User: The target is ribosomal RNA small subunit methyltransferase A from Hahella chejuensis. Where does this 68-residue minibinder sit on it?

Target sequence: MGRHNENIGHQARKRFGQNFLHDQGVIDRIVRSINPKSDQNLVEIGPGLGALTEELLKSGGSVTAVELDRDLTPILRTKFFNYPQFNVIEADALKFDFTQLATPERPMRLIGNLPYNISTPLIFHLLTFRGLVQDMYFMLQKEVVDRLAAKPGEDAYGRLGVMAQYYCKVESLFNVGPGAFQPAPKVWSAIVRLTPYTEPPLACKDVATLTTVVRQAFAMRRKTLRNTLKQLITVDALQSLDIDPQIRPERLGLPEFVRIADYVYDHPLENES

Starting binder: DLSDAQIESWIEQLVDQFKFLLDDSDEDEDDPKGVGSAAFLRDTLRAMTPAEFREFARQMRRLGFQIR

The two are predicted to dock like this:
Amino acid sequence: MGRHNENIGHQARKRFGQNFLHDQGVIDRIVRSINPKSDQNLVEIGPGLGALTEELLKSGGSVTAVELDRDLTPILRTKFFNYPQFNVIEADALKFDFTQLATPERPMRLIGNLPYNISTPLIFHLLTFRGLVQDMYFMLQKEVVDRLAAKPGEDAYGRLGVMAQYYCKVESLFNVGPGAFQPAPKVWSAIVRLTPYTEPPLACKDVATLTTVVRQAFAMRRKTLRNTLKQLITVDALQSLDIDPQIRPERLGLPEFVRIADYVYDHPLENES
Amino acid sequence: DLSDAQIESWIEQLVDQFKFLLDDSDEDEDDPKGVGSAAFLRDTLRAMTPAEFREFARQMRRLGFQIR
């Protein structure tokens, strides 16, 4: 009796980090936030036992589920047998080619209770399909959502938020307590909406340079841009960009990071030494 | 084609960069936040075929990840 249940729970956490959403009030609130329509192309990542899947099917369009756990896929097929608009694909979402599920004329709306261990890599993988994505709704650890959505001056503001917000509008929608899941996670969750830009509104000349500038800016605790970026850009150059060299990166916005990155791309210091 | 050693090096670089994205600027120790996530990501990337991994790595480079 007990050993089967413990082994199933242990195996699920080991393989995929699964916590299954079961609170109907939370499920209803998520579905209202998504506001699915019957003509829309919904893609659910990691449906688990299908609690959210069921409400998406009742309220909206087609649902394609991408599920890594081969033990769950036959359960989902059986549960939703009578919904002809439902399909489940056994795949690892991190390596899945989402071009199979959408076109620019029929973009996908992505929904997921993402596995704790791969949520950030998966979000960036999904951003490589951003011309096919209308929006994304993910349940993540609250700390990760706070970092994704943070603005300059907020405690959670840093590298993740700057880089994610370069590619997407990011909105923290609401928090979800551990009690909404089985098994309950140790920490709070939150729902995030990510709306990818077709074209980044603050497009830089070279995104690899932007990534380097952002990484270097945040590399040292409690340091100013003058100190953290001294190998990339001079104080005089920062001032010419109307950027205070004494500002800390925690207070610097994405427009300023892009201006620095474009300058660095055009004027690399290492070539001048 | 990439050797097994090169693939392993690229996996570790990707894992480090995702750990770095998840860490705040107040990092202070040998066990940074996300160690369990890093191990899971590493295992996921190691389970890819070389062709799958090369494609994932190319995609990440297009987003500005630096893999050498």

Reply: It covers a mostly helical site, where the target's nonpolar Leu94, Ile118, Pro121 and Phe124 are accompanied by charged residues such as Lys95, Glu143, Arg147 and Arg159. Every structure here, like every gain, loss or neutral effect, is a computational estimate rather than a measurement.

User: What does Asp26Leu do in the loop after the binder's first helix?

Reply: It is predicted to be harmless. Asp26 rests against target Arg221, whereas leucine only grazes target Glu143, so the arginine contact seems dispensable. The parent sequence, meaning the best design so far, stays the same.

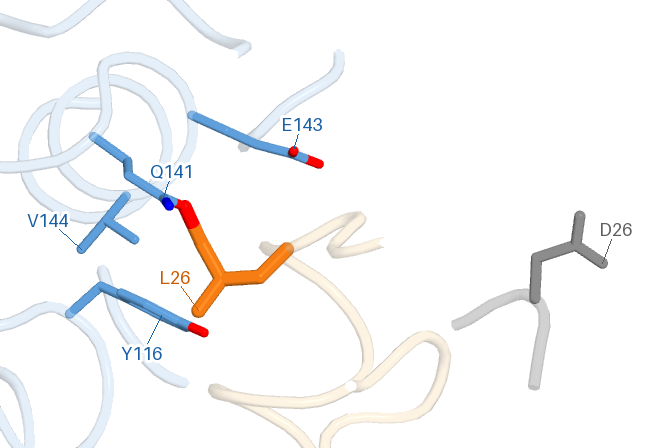
Asp26Leu is shown near target Glu143, with the old binder laid onto the new pose, the old side chain gray, the new one orange and target residues blue. These views use one predicted model apiece and draw its polar contacts as dashes; the description keeps to bonds found in a majority of the models.

User: And Asp26Asn?

Reply: This is computed to be neutral and is not kept. Asparagine stays against target Arg221 and adds a hydrogen bond to it, suggesting that a negative charge is optional here.

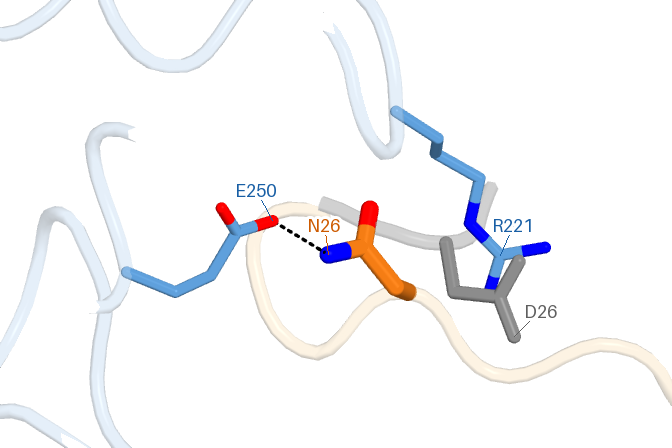
Asp26Asn is shown with target Arg221 and Glu250.

User: What about Glu52Gln in the third helix?

Reply: The design is about level by the score, so Glu52 stays. Glutamine gives up the salt bridge to target Lys95. Other contacts shift too, and a new salt bridge from binder Asp23 to target Arg159 may compensate.

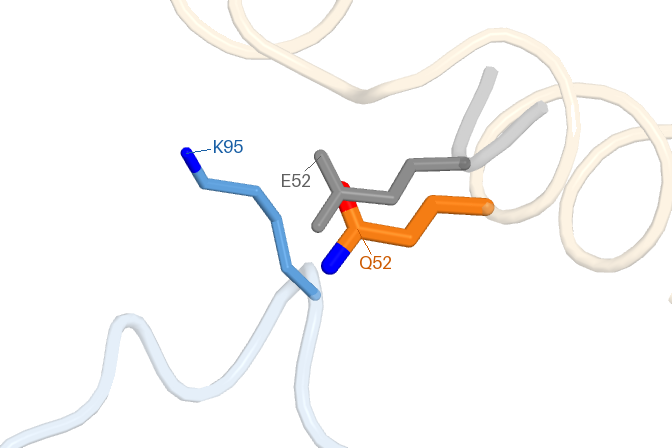
Glu52Gln appears beside target Lys95.

User: How does Phe18His + Ser25Ala + Leu41Glu fare?

Reply: It is a far poorer predicted binder, with no reliable placement on the target. In the parent sequence, first-helix Phe18 lies against target Thr120, Pro121 and Phe124, second-helix Leu41 meets the same proline, and loop residue Ser25 just brushes target Arg221. Polar replacements probably suit the nonpolar patch badly, though no substitution is isolated.

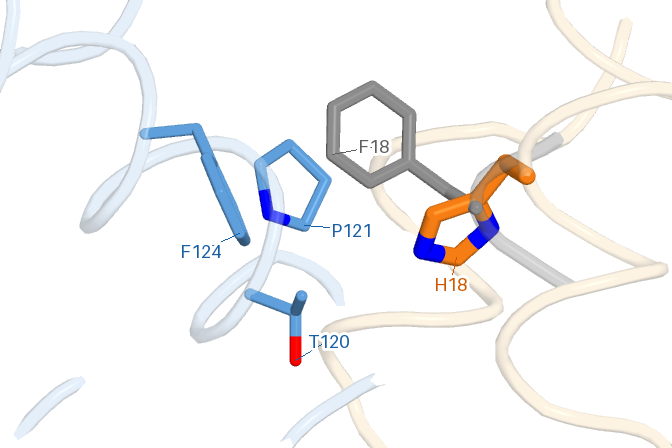
Phe18His is laid onto the earlier design's pose beside target Thr120, Pro121 and Phe124.

User: What happens with Ser25Asp + Phe40Val + Thr44Ile?

Reply: The combination is computed to be unfavorable and is dropped. In the second helix, Phe40 reaches target Arg15, Asn117 and Ile118, while valine retains only Asn117. Ile44 picks up the other two, replacing threonine's faint contacts with target Asp92 and Leu94. Asp25 has no lasting partner, and binder Met48 loses target Leu94. The cost cannot be assigned to one substitution.

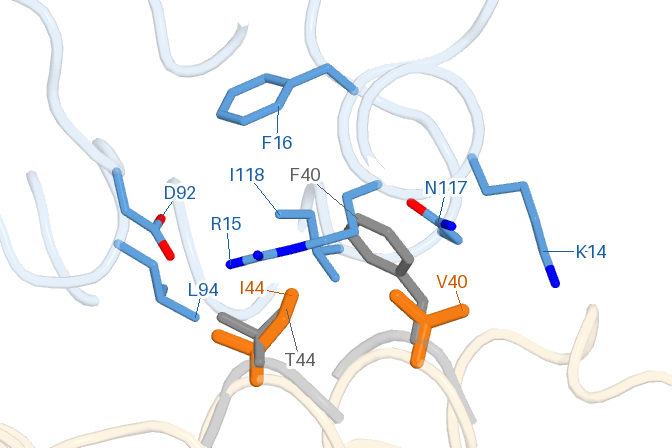
Phe40Val and Thr44Ile are shown with target Arg15, Leu94, Asn117 and Ile118.

User: What about Phe20Ile in the first helix?

Reply: This design is superior by the score and becomes the parent sequence. Both side chains lie against target Arg159 and Arg215, although the backbone hydrogen bond to Arg159 drops out here. A compact aliphatic group may fit the arginines' carbon stems better, but the contacts do not explain the gain.

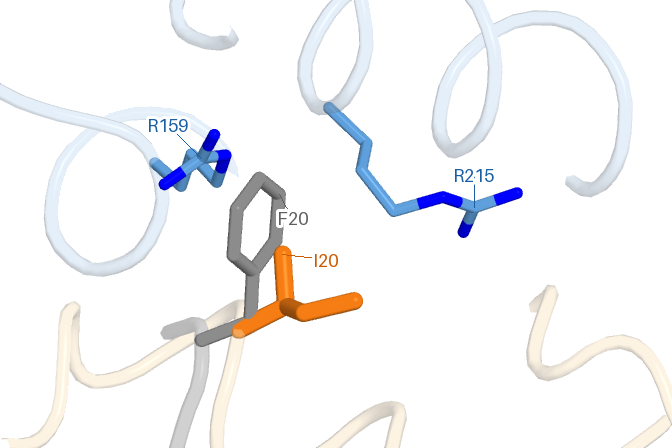
Phe20Ile appears with target Arg159 and Arg215.

User: And Leu21Ile next door?

Reply: It is predicted to destabilize the complex greatly, so Leu21 stays. Leucine touches target Phe124, Arg159 and Leu160. Isoleucine keeps only Leu160, while gaining a backbone hydrogen bond to target Arg147. Since the two are isomers, shape probably matters: branching nearer the backbone may prevent the side chain from spanning this patch.

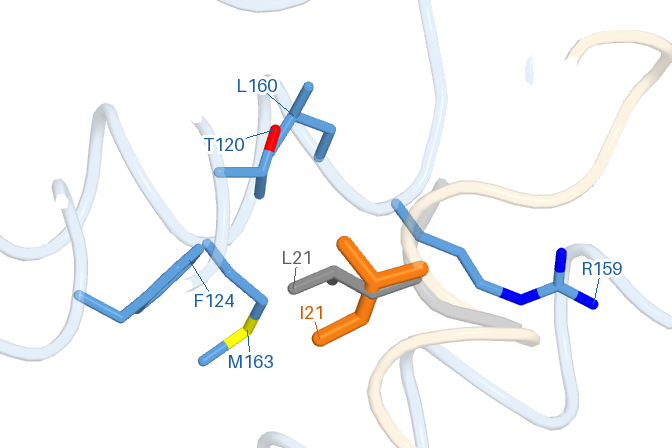
Leu21Ile is shown among target Phe124, Arg159 and Leu160.

User: What does Ser37Ala + Ile67Met do?

Reply: The pair is predicted to be harmless, but is not carried forward. In the second helix, alanine meets target Asn117 as serine does, and neither residue at tail position 67 holds a target contact. Binder Gln59, Met60 and Gly64 lose contacts without an evident net cost.

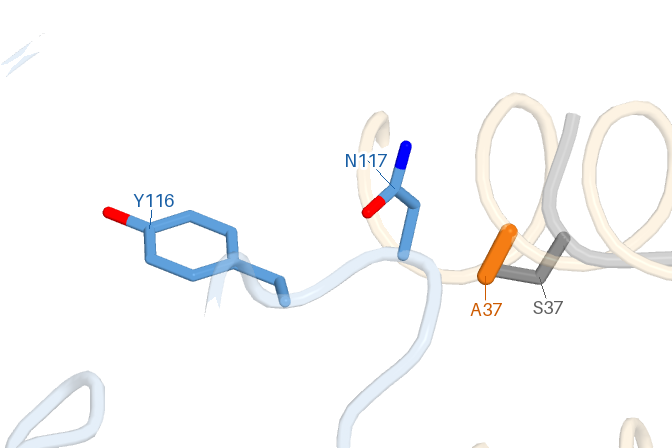
Ser37Ala appears beside target Tyr116 and Asn117.

User: How about Leu21Ile + Leu41Ser + Leu63Gln?

Reply: This design is far inferior by the score, and its pose is uncertain. In the parent sequence, third-helix Leu63 nestles against target Phe124, Thr128 and Tyr167, and Leu41 covers target Pro121. Polar replacements could weaken that packing, but Leu21Ile is already very costly alone, so their share is unknown.

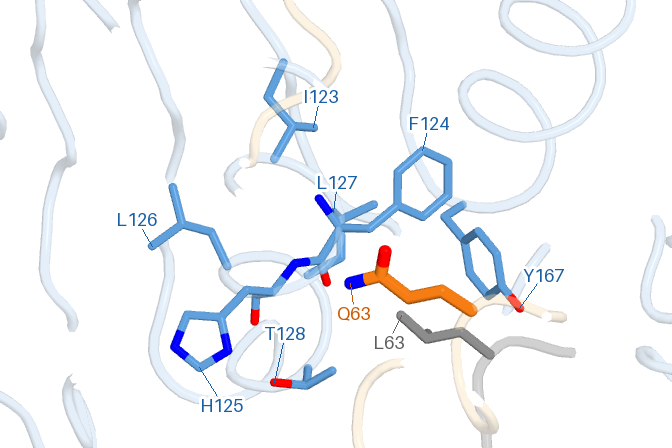
Leu63Gln is laid onto the earlier design's pose near target Phe124, Thr128 and Tyr167.

User: And Glu52Asp + Met60Thr + Gly64Phe?

Reply: Together they are predicted to be very harmful, leaving no dependable pose. Beforehand, Glu52 pairs with target Lys95, third-helix Met60 touches target Phe124, and the backbone of loop residue Gly64 hydrogen-bonds to target Thr211. Shorter side chains may lose reach, and phenylalanine may distort a turn that glycine permits.

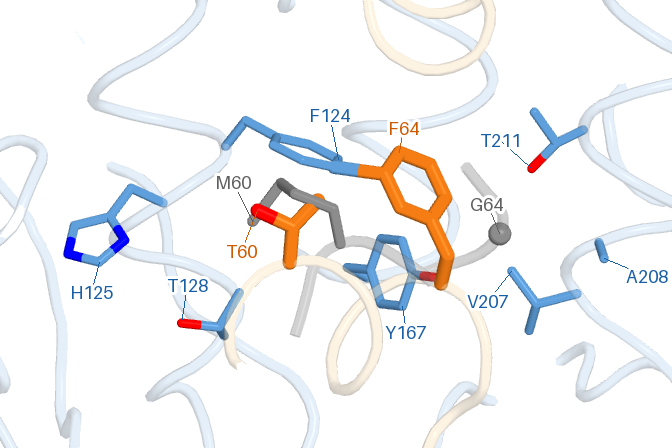
Gly64Phe and Met60Thr are shown with target Phe124, Tyr167 and Thr211.

User: What comes of Leu22Tyr + Asp30Thr + Ser37Tyr?

Reply: The result is a poorer predicted binder and is set aside. At the first helix's end, Tyr22 trades leucine's contact with target Thr120 for target Val144 and a hydrogen bond to target Gln141. Loop residue Thr30 loses aspartate's salt bridge to target Lys186, while Tyr37 still meets target Asn117. The lost charge pair or added bulk may outweigh the new contacts.

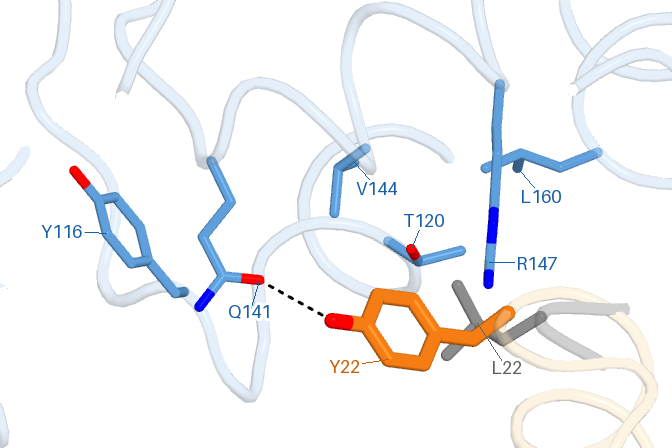
Leu22Tyr appears with target Thr120, Gln141, Val144 and Arg147.

User: What about Phe40Leu + Phe56Asp + Leu63Val?

Reply: This is computed to be strongly unfavorable, and the binder cannot be placed reliably. In the parent sequence, third-helix Phe56 leans on target Leu94 and His125, Phe40 on target Asn117 and Ile118, and Leu63 on the target's Phe124 patch. Burying a charge while shrinking two nonpolar side chains is a plausible cause.

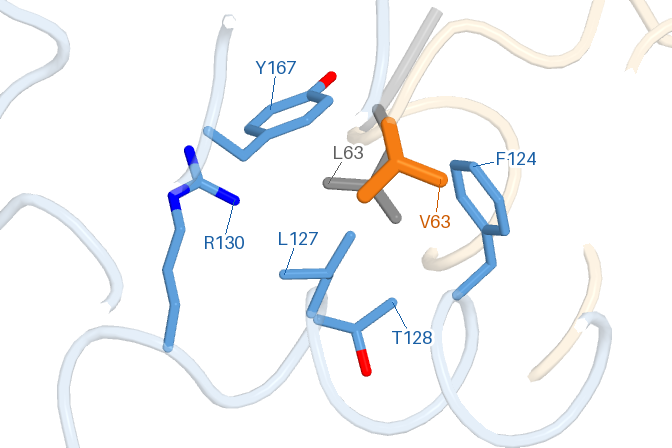
Leu63Val is shown near target Phe124, Leu127, Thr128 and Tyr167.

User: And Phe65Val in the binder's tail?

Reply: It is predicted to destabilize the complex severely, so Phe65 stays. The ring rests against target Phe124, and with valine no trustworthy pose emerges. Valine probably lacks the reach and flat surface this contact needs.

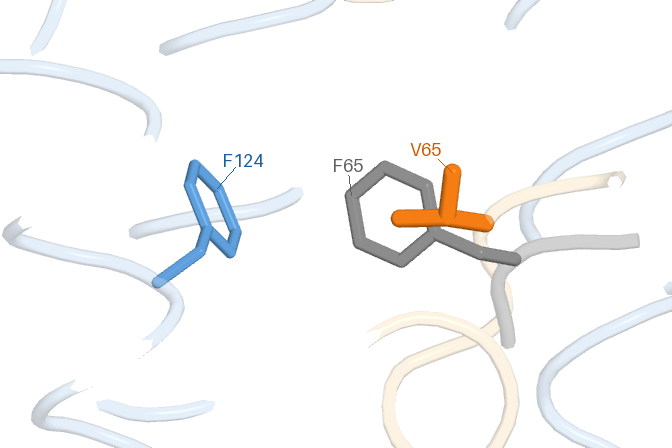
Phe65Val appears beside target Phe124.

User: How does Phe40Val + Arg62Gln compare?

Reply: It is a better predicted binder and becomes the parent sequence. Valine keeps the ring's contacts with target Asn117 and Ile118, while third-helix Gln62, like arginine, only skims target Tyr167 and Val207. Binder Met48 regains target Leu94, and binder Gly64 loses its hydrogen bond. These shifts do not clearly explain the gain.

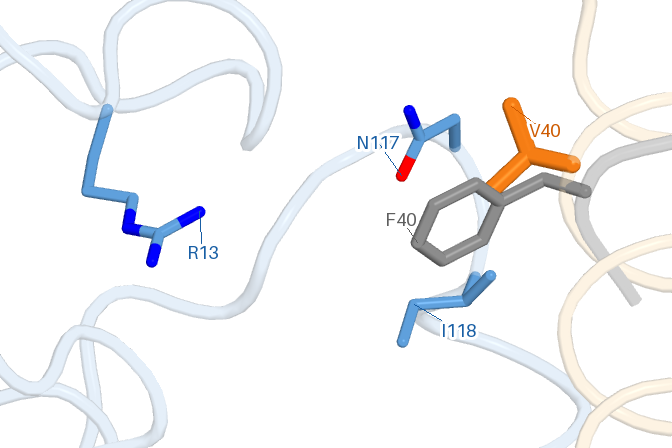
Phe40Val is shown with target Arg13, Asn117 and Ile118.

User: What does Gly34Ile + Ser37Ala + Val40Phe do in the second helix?

Reply: The set is predicted to be helpful and is kept. Ile34 lightly touches target Tyr116, where glycine has no steady partner. Ala37 loses serine's hydrogen bond to the target Asn117 backbone but rests against both Asn117 and Tyr116, and binder Lys33 also reaches that tyrosine. Phe40 keeps valine's partners. Better coverage of the tyrosine, or a steadier helix without glycine, may contribute, but no substitution earns sole credit.

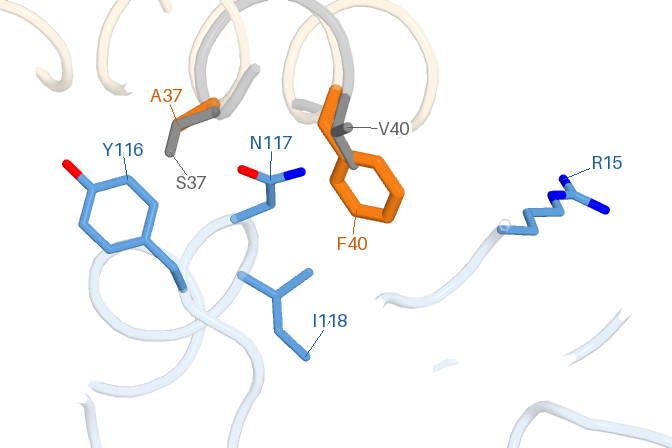
Val40Phe and Ser37Ala appear with target Tyr116, Asn117 and Ile118.

User: Which design is best overall?

Reply: The one carrying Phe20Ile + Gly34Ile + Ser37Ala + Arg62Gln is far superior to the start by the score, with a confidently predicted interface.

Final binder: DLSDAQIESWIEQLVDQFKILLDDSDEDEDDPKIVGAAAFLRDTLRAMTPAEFREFARQMRQLGFQIR

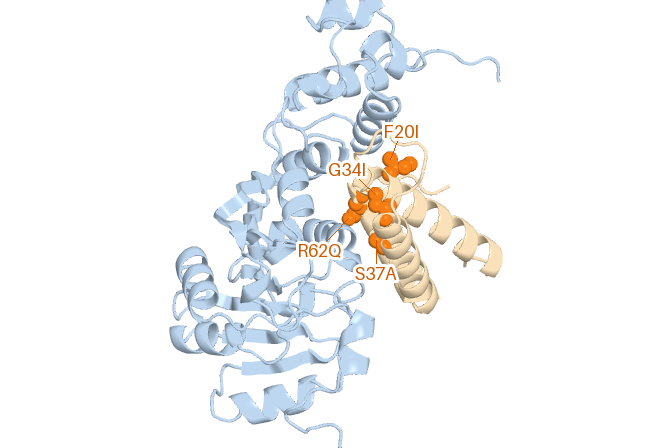
The final complex shows the target in pale blue and the binder in pale orange, with side chains that differ from the start as orange spheres.

User: What does this target want from a binder?

Reply: The predictions favor well-fitted nonpolar packing around target Phe124. The clearest evidence is for leucine at binder position 21 and phenylalanine at 65. Binder Phe18, Leu41, Phe56, Met60 and Leu63 extend that surface toward target Pro121 and Leu94, though their support comes from combined substitutions.

Binder position 20 favors isoleucine over phenylalanine. Ile34 with Ala37 appears to suit the surface at target Tyr116, while position 40 accepts phenylalanine or valine depending on context. The charges at binder positions 26 and 52 each seem optional. The predictions argue against polar or charged residues on the nonpolar face, and against shorter, beta-branched replacements for the side chains that reach target Phe124.